Q: What is the target, and where is its site?

A: It is a DUF2188 family protein from Rhodanobacteraceae, or possibly one domain of it. The site covers several strands and neighbouring loops. All structures and outcomes here are computed predictions, not measurements.

Q: Here are the sequences, numbered sequentially along each chain rather than by an antibody scheme.

Target: MALVIYDIPFSPDLAGLWHVQMNGVPMENFETRVGAIAYAVQQSKLLGVHNGLQVLVSVEGADGIWREFESNAKRPVSGLQ

Starting antibody Fv: VH: QVQLQESGPGLVKPSETLSLTCTVSGFSVSGYDWHWVRQAPGKGLEWLGVIRQSGRTFYNTPFTSRLTISVDTSKNQFSLKLSSVTAADTAVYYCARGINRYLDHWGQGTLVTVSS VL: EIVLTQSPDFQSVTPKEKVTITCRASQSIIFPLHWYQQKPDQSPKLLIQHFSELASGIPSRFSGSGSGTDFTLTINSLEAEDAATYYCQQSNRRLFTFGQGTKLEIK

In silico complex, binder last:
Amino acid sequence: MALVIYDIPFSPDLAGLWHVQMNGVPMENFETRVGAIAYAVQQSKLLGVHNGLQVLVSVEGADGIWREFESNAKRPVSGLQ
Amino acid sequence: QVQLQESGPGLVKPSETLSLTCTVSGFSVSGYDWHWVRQAPGKGLEWLGVIRQSGRTFYNTPFTSRLTISVDTSKNQFSLKLSSVTAADTAVYYCARGINRYLDHWGQGTLVTVSS
Amino acid sequence: EIVLTQSPDFQSVTPKEKVTITCRASQSIIFPLHWYQQKPDQSPKLLIQHFSELASGIPSRFSGSGSGTDFTLTINSLEAEDAATYYCQQSNRRLFTFGQGTKLEIK
Repeated sequence: MALVIYDIPFSPDLAGLWHVQMNGVPMENFETRVGAIAYAVQQSKLLGVHNGLQVLVSVEGADGIWREFESNAKRPVSGLQ
Repeated sequence: QVQLQESGPGLVKPSETLSLTCTVSGFSVSGYDWHWVRQAPGKGLEWLGVIRQSGRTFYNTPFTSRLTISVDTSKNQFSLKLSSVTAADTAVYYCARGINRYLDHWGQGTLVTVSS
Repeated sequence: EIVLTQSPDFQSVTPKEKVTITCRASQSIIFPLHWYQQKPDQSPKLLIQHFSELASGIPSRFSGSGSGTDFTLTINSLEAEDAATYYCQQSNRRLFTFGQGTKLEIK
């Protein structure tokens, strides 16, 4: 079973866009961080249900620390915070 | 098809500033995170720092006062400046493309020797 | 700070044998751990990402596993071209950390 991680950065790029990556592959760009997170959550639900993948959404905090969540899990993945 | 190539002086005098440039081909520098990693002769890999696609920088703790990483989008390049060098800074310096958490493309590396 | 300690530092190996390299983290980690291969006089190359996923173009004889503090890189039938130094890497918090490396040489 493959692991898929959607990464959402804390800050936008210099043009004001949040770049969502899936295992390092550019996916979509968003004008808000909330929009980027919502996209990743929706994608993780679709992939987890139909493909039998473990899918995590990883969000960078202002402190530079990445925190992972399973979108259809009840709580964040343990061991990070 | 994607290439990273380091360039800069191979010899730097102690107390001066080491300055390197990485030229990126096949990708826009604006879509990714860009890292510098070095390897002293016969030693392992030492991460120096990153410039995120947002322009934010994060530097490894020993280098926070001496290291500057910057991007020039018009030249599709990013660069390293390491001030106040000593012989301990002699190493092969690699530039690398970051995919948030890992480094999927590496330059060839360039040896920089710090010597009187 | 997370320190990655690899074992062994060096191993002399025979082609077609199974080889196992370990990486131990000083704290439990649940986010990705990655592996790199560096052949003599070459730059490092991404080998395994996200614990166990092979990077593009990497032969299936390589595999990664582990969780918590203990992670393993396995070569399931060593080829002569696999003689290299292998590094594990993590990026918890804003720091990238490499293990000290494990060098494999062919007997």

Each variant is compared with the parent, the best design so far. Tell me if heavy R56->H with light Q49->L compromises binding.

A: Yes, predicted binding is compromised. Heavy 56 lies in CDR-H2 and light 49 in the framework. Neither design docks reliably, so contacts offer no explanation.

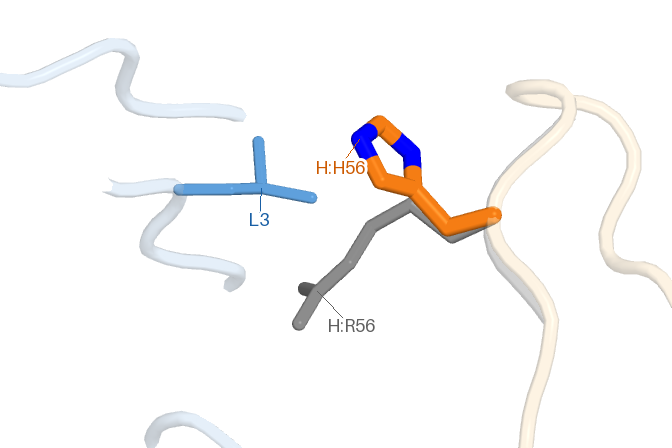
Heavy R56->H near target L3, superimposed on the new pose, with the old side chain gray, the new orange and the target blue. The close-ups each come from a single predicted structure, whose polar contacts are dashed; a bond that most other predictions lack is treated as absent in the text.

Q: Would heavy R101->V, in CDR-H3, make the antibody bind any differently?

A: Yes, more weakly in the prediction. A long cation becomes a short hydrophobe, but both poses are too uncertain to interpret.

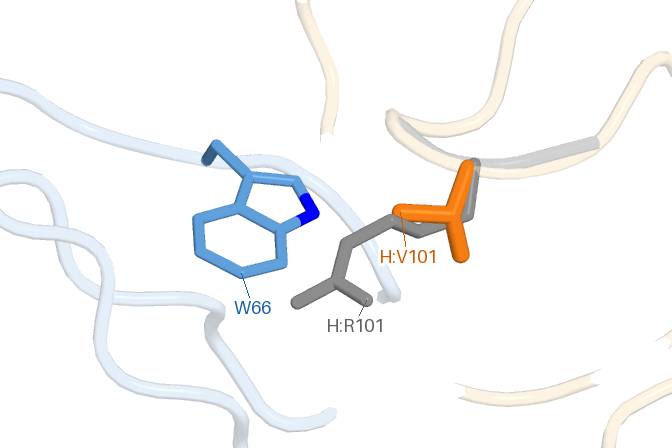
Heavy R101->V near target W66, superimposed on the new pose.

Q: Does heavy F58->Y with light I30->L improve or worsen binding?

A: It improves predicted binding and becomes the parent. A credible pose emerges: heavy Y58 in CDR-H2 rests against target D63 and G64, while light L30 in CDR-L1 grazes target L56. Tyrosine's hydroxyl may suit that polar turn, but neither mutation is isolated.

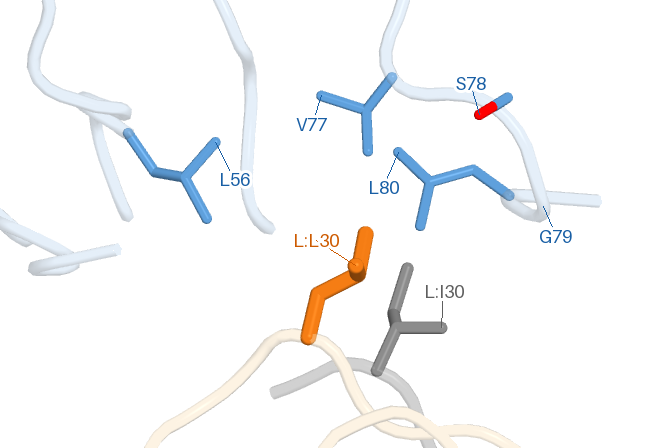
Light I30->L with target L56 and V77 through L80.

Q: Is light F51->E, in CDR-L2, enhancing, neutral or detrimental?

A: Detrimental to modelled affinity. Light F51 lies against target L3, whereas the variant cannot be placed reliably. A carboxylate probably makes a poor partner for leucine.

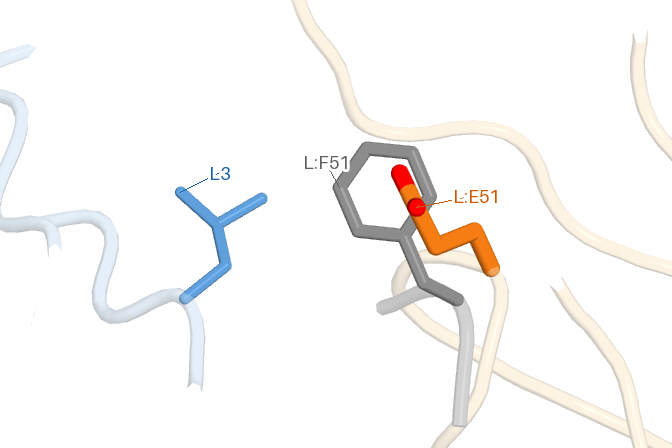
Light F51->E with target L3.

Q: Where does light L30->V land relative to the parent?

A: Below it in predicted binding. Leucine only brushes target L56, yet with valine the pose becomes uncertain. Branching next to the backbone may suit this loop poorly.

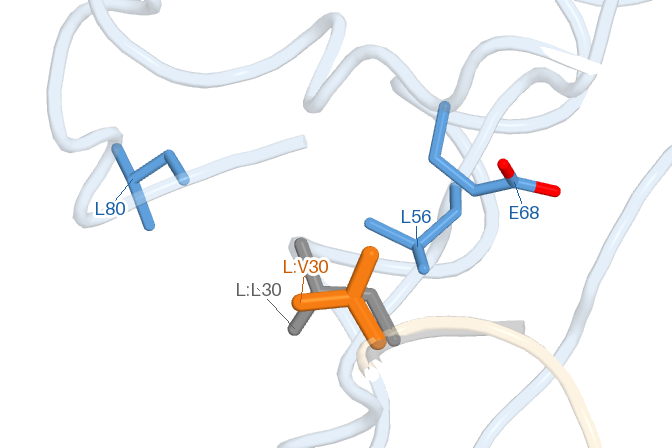
Light L30->V with target L56, E68 and L80.

Q: Is heavy G31->S with light Q49->K a gain-of-binding variant?

A: No, it is predicted to lose binding. In the parent, heavy G31 in CDR-H1 has no consistent partner and light Q49 skims target N23. The variant lacks a dependable pose, leaving the cause unclear.

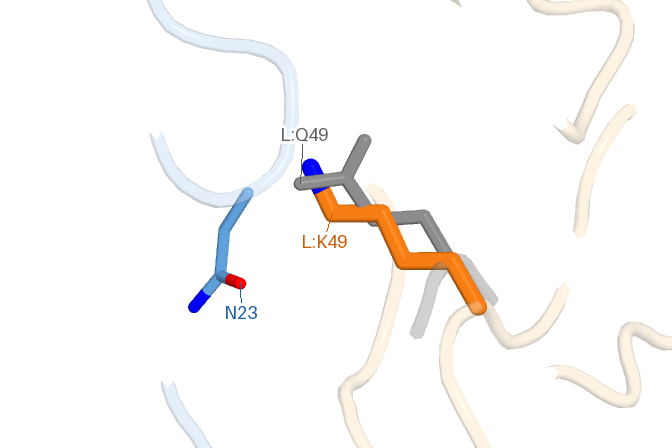
Light Q49->K with target N23.

Q: Tell me if light E53->H with light N92->R compromises binding.

A: It doesn't; predicted binding strengthens, and both carry forward. In CDR-L2, light H53 hydrogen-bonds to target N23, where glutamate had no lasting contact. In CDR-L3, light 92 trades faint contact with target I65, W66 and E68 for a salt bridge to E68. Target D7 also switches its hydrogen bond from heavy N100 to light H50. The new charge pair plausibly helps, though the credit cannot be divided.

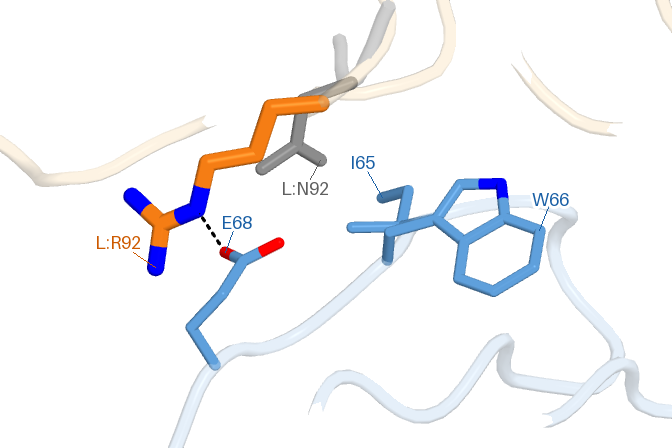
Light N92->R with target I65, W66 and E68.

Q: Would heavy R56->V bind any differently from the parent?

A: Yes, more strongly as modelled, so it is kept. Arginine contacts target F10 and hydrogen-bonds to the A62 backbone, while valine has no regular partner. The pose shifts: heavy Y58 leaves the target's A62 to G64 turn, light R94 forms a salt bridge with target E60, and light F31 and H50 meet target L56 and I5. The benefit probably comes from this reseating.

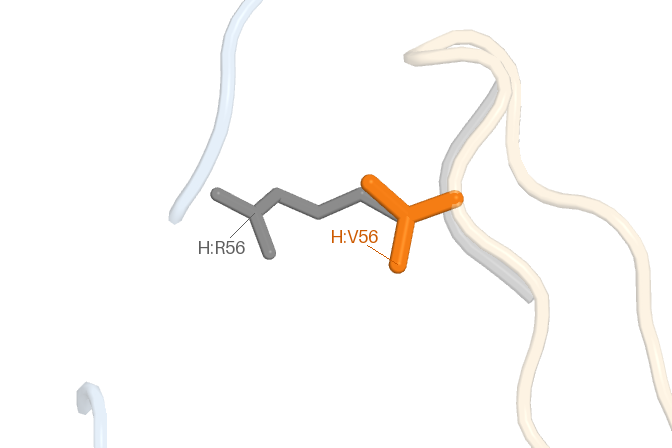
Heavy R56->V, superimposed on the new pose, with no target residue close enough to draw.

Q: Can you tell me whether light L30->G improves or worsens binding?

A: It improves computed binding and joins the parent. Packing against target V77 gives way to glancing contact with S78, G79 and L80. Meanwhile heavy S54, I99 and N100 gain contact with target D13, N23 and I5, respectively, so the effect may be indirect.

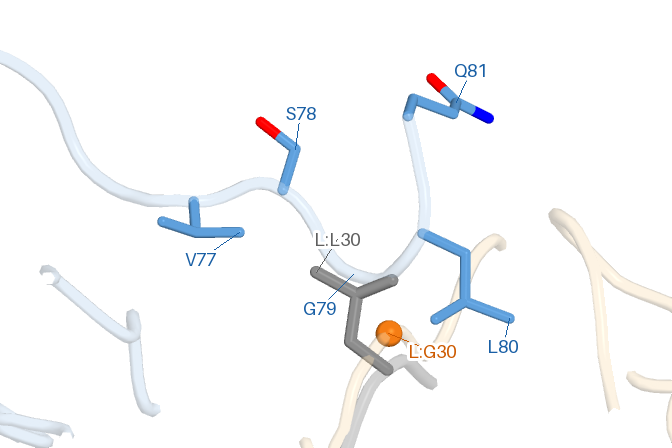
Light L30->G with target V77 through Q81.

Q: Classify heavy S54->K, in CDR-H2: enhancing, neutral or detrimental?

A: Detrimental to predicted affinity. Serine sits against target D13, whereas lysine just reaches target L14 in a different pose. Small size may matter more here than opposite charge.

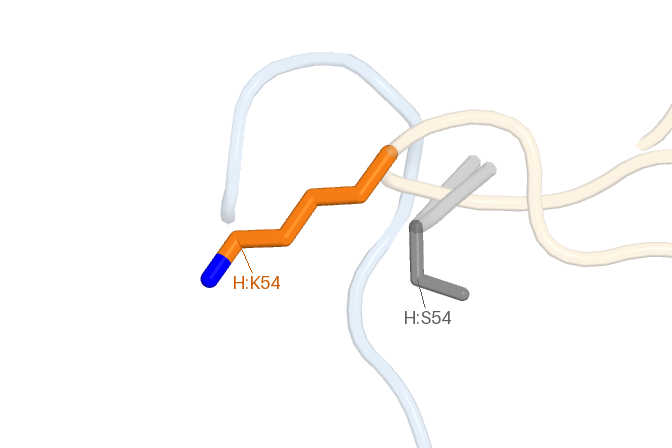
Heavy S54->K, superimposed on the new pose, with no target residue within drawing range.

Q: Where does the reversion light H53->E land?

A: On par in predicted binding, so histidine stays. Both side chains lean on target L3, while heavy N100 moves its hydrogen bond from target N23 to the G24 backbone. This tolerance hints that light R92 mattered more in the earlier pair, although the parent has since changed.

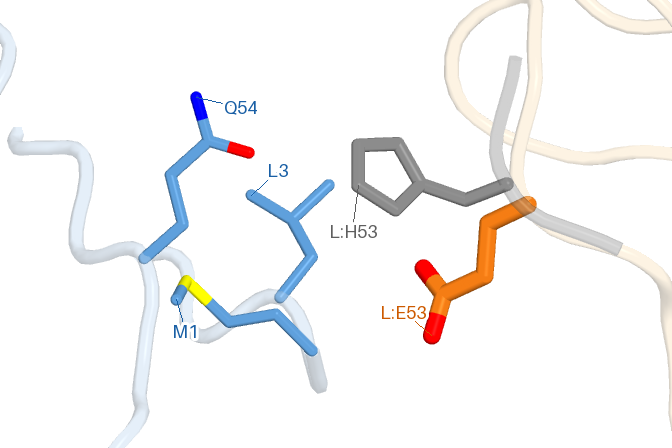
Light H53->E with target M1, L3 and Q54.

Q: Should heavy S54->D with light S28->N count as a gain?

A: No, it loses modelled binding. Heavy 54 exchanges contact with target D13 for a hydrogen bond to S11, the pose shifts, and heavy I99 and N100 lose interactions with target N23. Light 28, in CDR-L1, has no stable contact either way. Repulsion from target D13 is possible, but a preference for compact serine would also explain the lysine result.

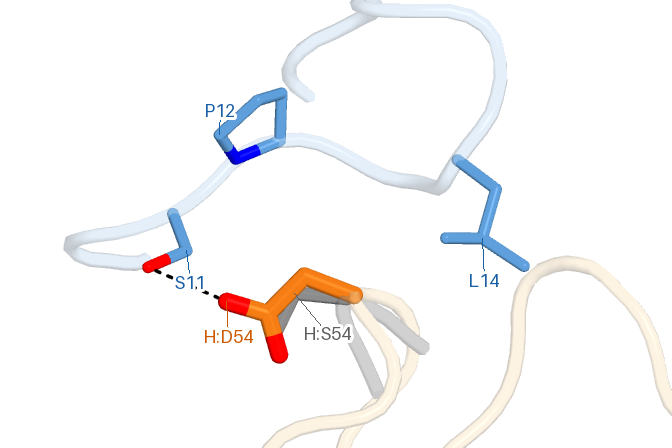
Heavy S54->D with target S11, P12 and L14, superimposed on the new pose.

Q: Tell me if heavy R52->V with light H50->M compromises binding.

A: Yes, predicted binding suffers badly. Heavy R52, in CDR-H2, forms a salt bridge with target E60 that valine cannot make. In CDR-L2, light M50 keeps histidine's contacts with target L3 and I5. The missing bridge is the likelier cause, though the mutations come together.

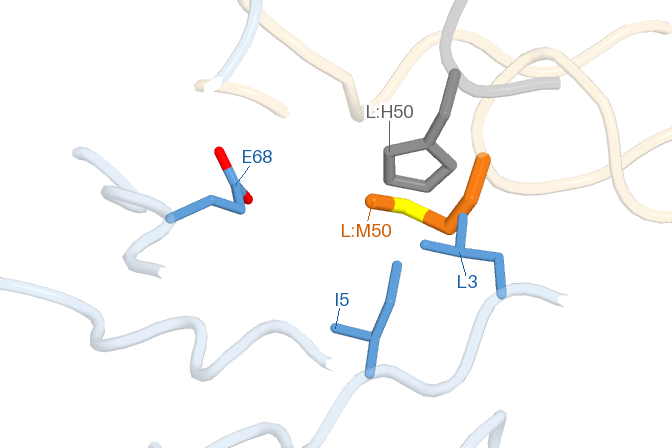
Light H50->M with target L3, I5 and E68.

Q: Would heavy R101->Y with light S91->M change binding?

A: Yes, it is expected to be far weaker, with no trustworthy pose. Heavy R101 pairs with target D7 and E68, hydrogen-bonds to S58 and lies against W66. Neutral tyrosine cannot replace those salt bridges. Light S91, in CDR-L3, grazes target W66, so methionine might add crowding.

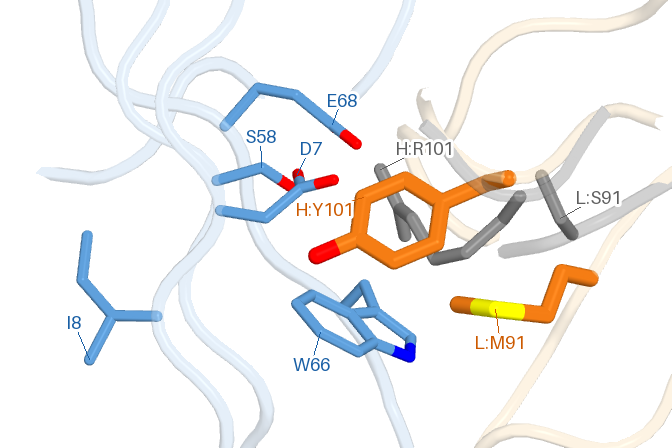
Heavy R101->Y and light S91->M with target D7, S58, W66 and E68, superimposed on the parent's pose.

Q: Does heavy R101->F with light R94->T improve or worsen binding?

A: It greatly worsens predicted binding, and the docking becomes uncertain. Light R94, in CDR-L3, pairs with target E60 and hydrogen-bonds to the G61 and G64 backbones. Removing it along with heavy R101 probably leaves too little positive charge facing the target's acids.

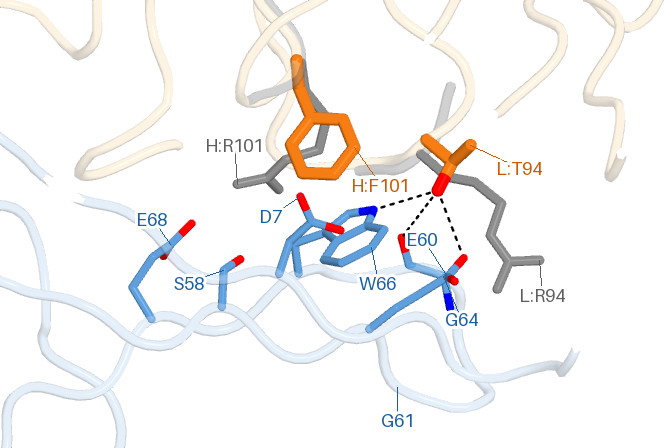
Light R94->T and heavy R101->F with target D7, E60, G64, W66 and E68.

Q: How would you classify light G30->Y?

A: As enhancing predicted affinity, and it is carried forward. Glycine's faint contact with target S78 through L80 disappears, and tyrosine finds no steady partner. Light R92 regains a salt bridge with target E68 that the parent lacks. Tyrosine may influence loop shape, but its own contacts do not explain the gain.

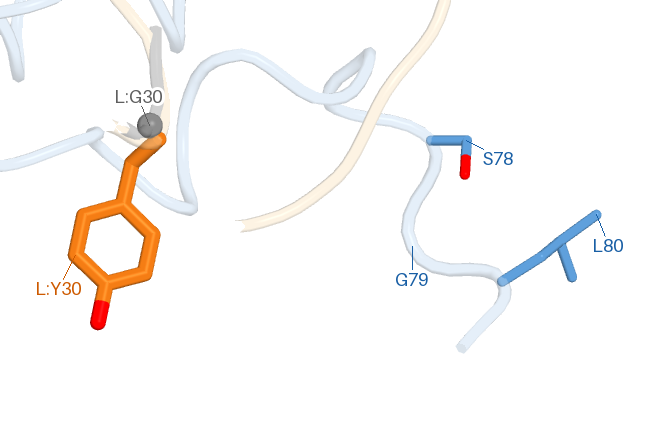
Light G30->Y with target S78, G79 and L80.

Q: Where does heavy R101->W with light F31->H land?

A: Far below the parent in computed binding, without a reliable pose. Tryptophan lacks arginine's charge for target D7 and E68. Light F31, in CDR-L1, covers target L56, E68 and E70, which a smaller, more polar histidine may do less well. Either change could contribute.

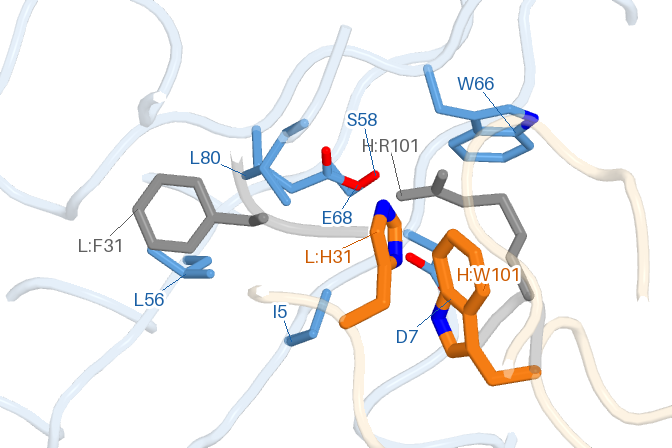
Heavy R101->W and light F31->H with target D7, L56, S58, W66 and E68.

Q: Is heavy N100->D with light R94->K a gain-of-binding variant?

A: No, predicted binding drops sharply and the pose is unresolved. Heavy N100, in CDR-H3, touches target I5 and hydrogen-bonds to N23; aspartate brings negative charge toward an acidic site. Lysine keeps light R94's charge but may not reproduce its fit against target E60 and G64. The two effects cannot be separated.

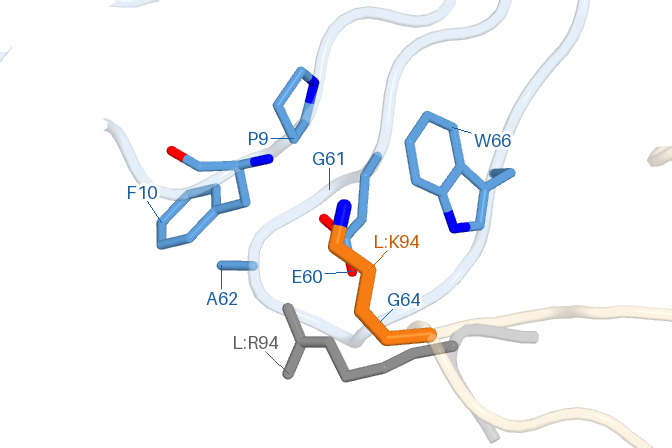
Light R94->K with target E60, G61, G64 and W66, superimposed on the parent's pose.

Q: Which design is best overall?

A: The one carrying heavy R56->V and F58->Y with light I30->Y, E53->H and N92->R. Its predicted binding is far better than the start's, and its interface is modelled with confidence.

Final design: VH: QVQLQESGPGLVKPSETLSLTCTVSGFSVSGYDWHWVRQAPGKGLEWLGVIRQSGVTYYNTPFTSRLTISVDTSKNQFSLKLSSVTAADTAVYYCARGINRYLDHWGQGTLVTVSS VL: EIVLTQSPDFQSVTPKEKVTITCRASQSIYFPLHWYQQKPDQSPKLLIQHFSHLASGIPSRFSGSGSGTDFTLTINSLEAEDAATYYCQQSRRRLFTFGQGTKLEIK

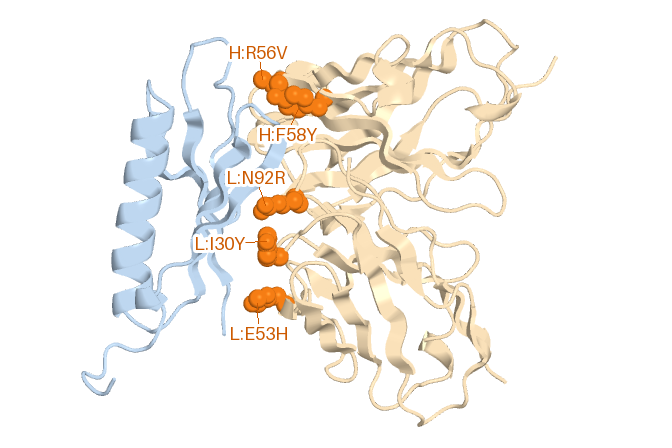
The final complex, with the target pale blue, the binder pale orange and side chains that differ from the start as orange spheres.

Q: What does this target want from a binder?

A: The predictions favor arginines facing its acids: heavy R101 at target D7 and E68, heavy R52 and light R94 at target E60, and light R92 at target E68, despite the target's nearby R67. Light R92 and R94 also make backbone hydrogen bonds with target W66 and G64.

Around these, they favor rings at light 31 and 50 against target L56, L3 and I5, hydrophobic heavy I99 and neutral heavy N100 beside target N23, and small heavy S54 by target D13. Heavy V56 and light Y30 appear to help indirectly, while light 53 accepts histidine or glutamate.

They disfavor charge at heavy 54, glutamate at light 51 and valine at light 30. Above all, they argue against replacing heavy R52, heavy R101 or light R94, although those large predicted losses all come from paired mutations.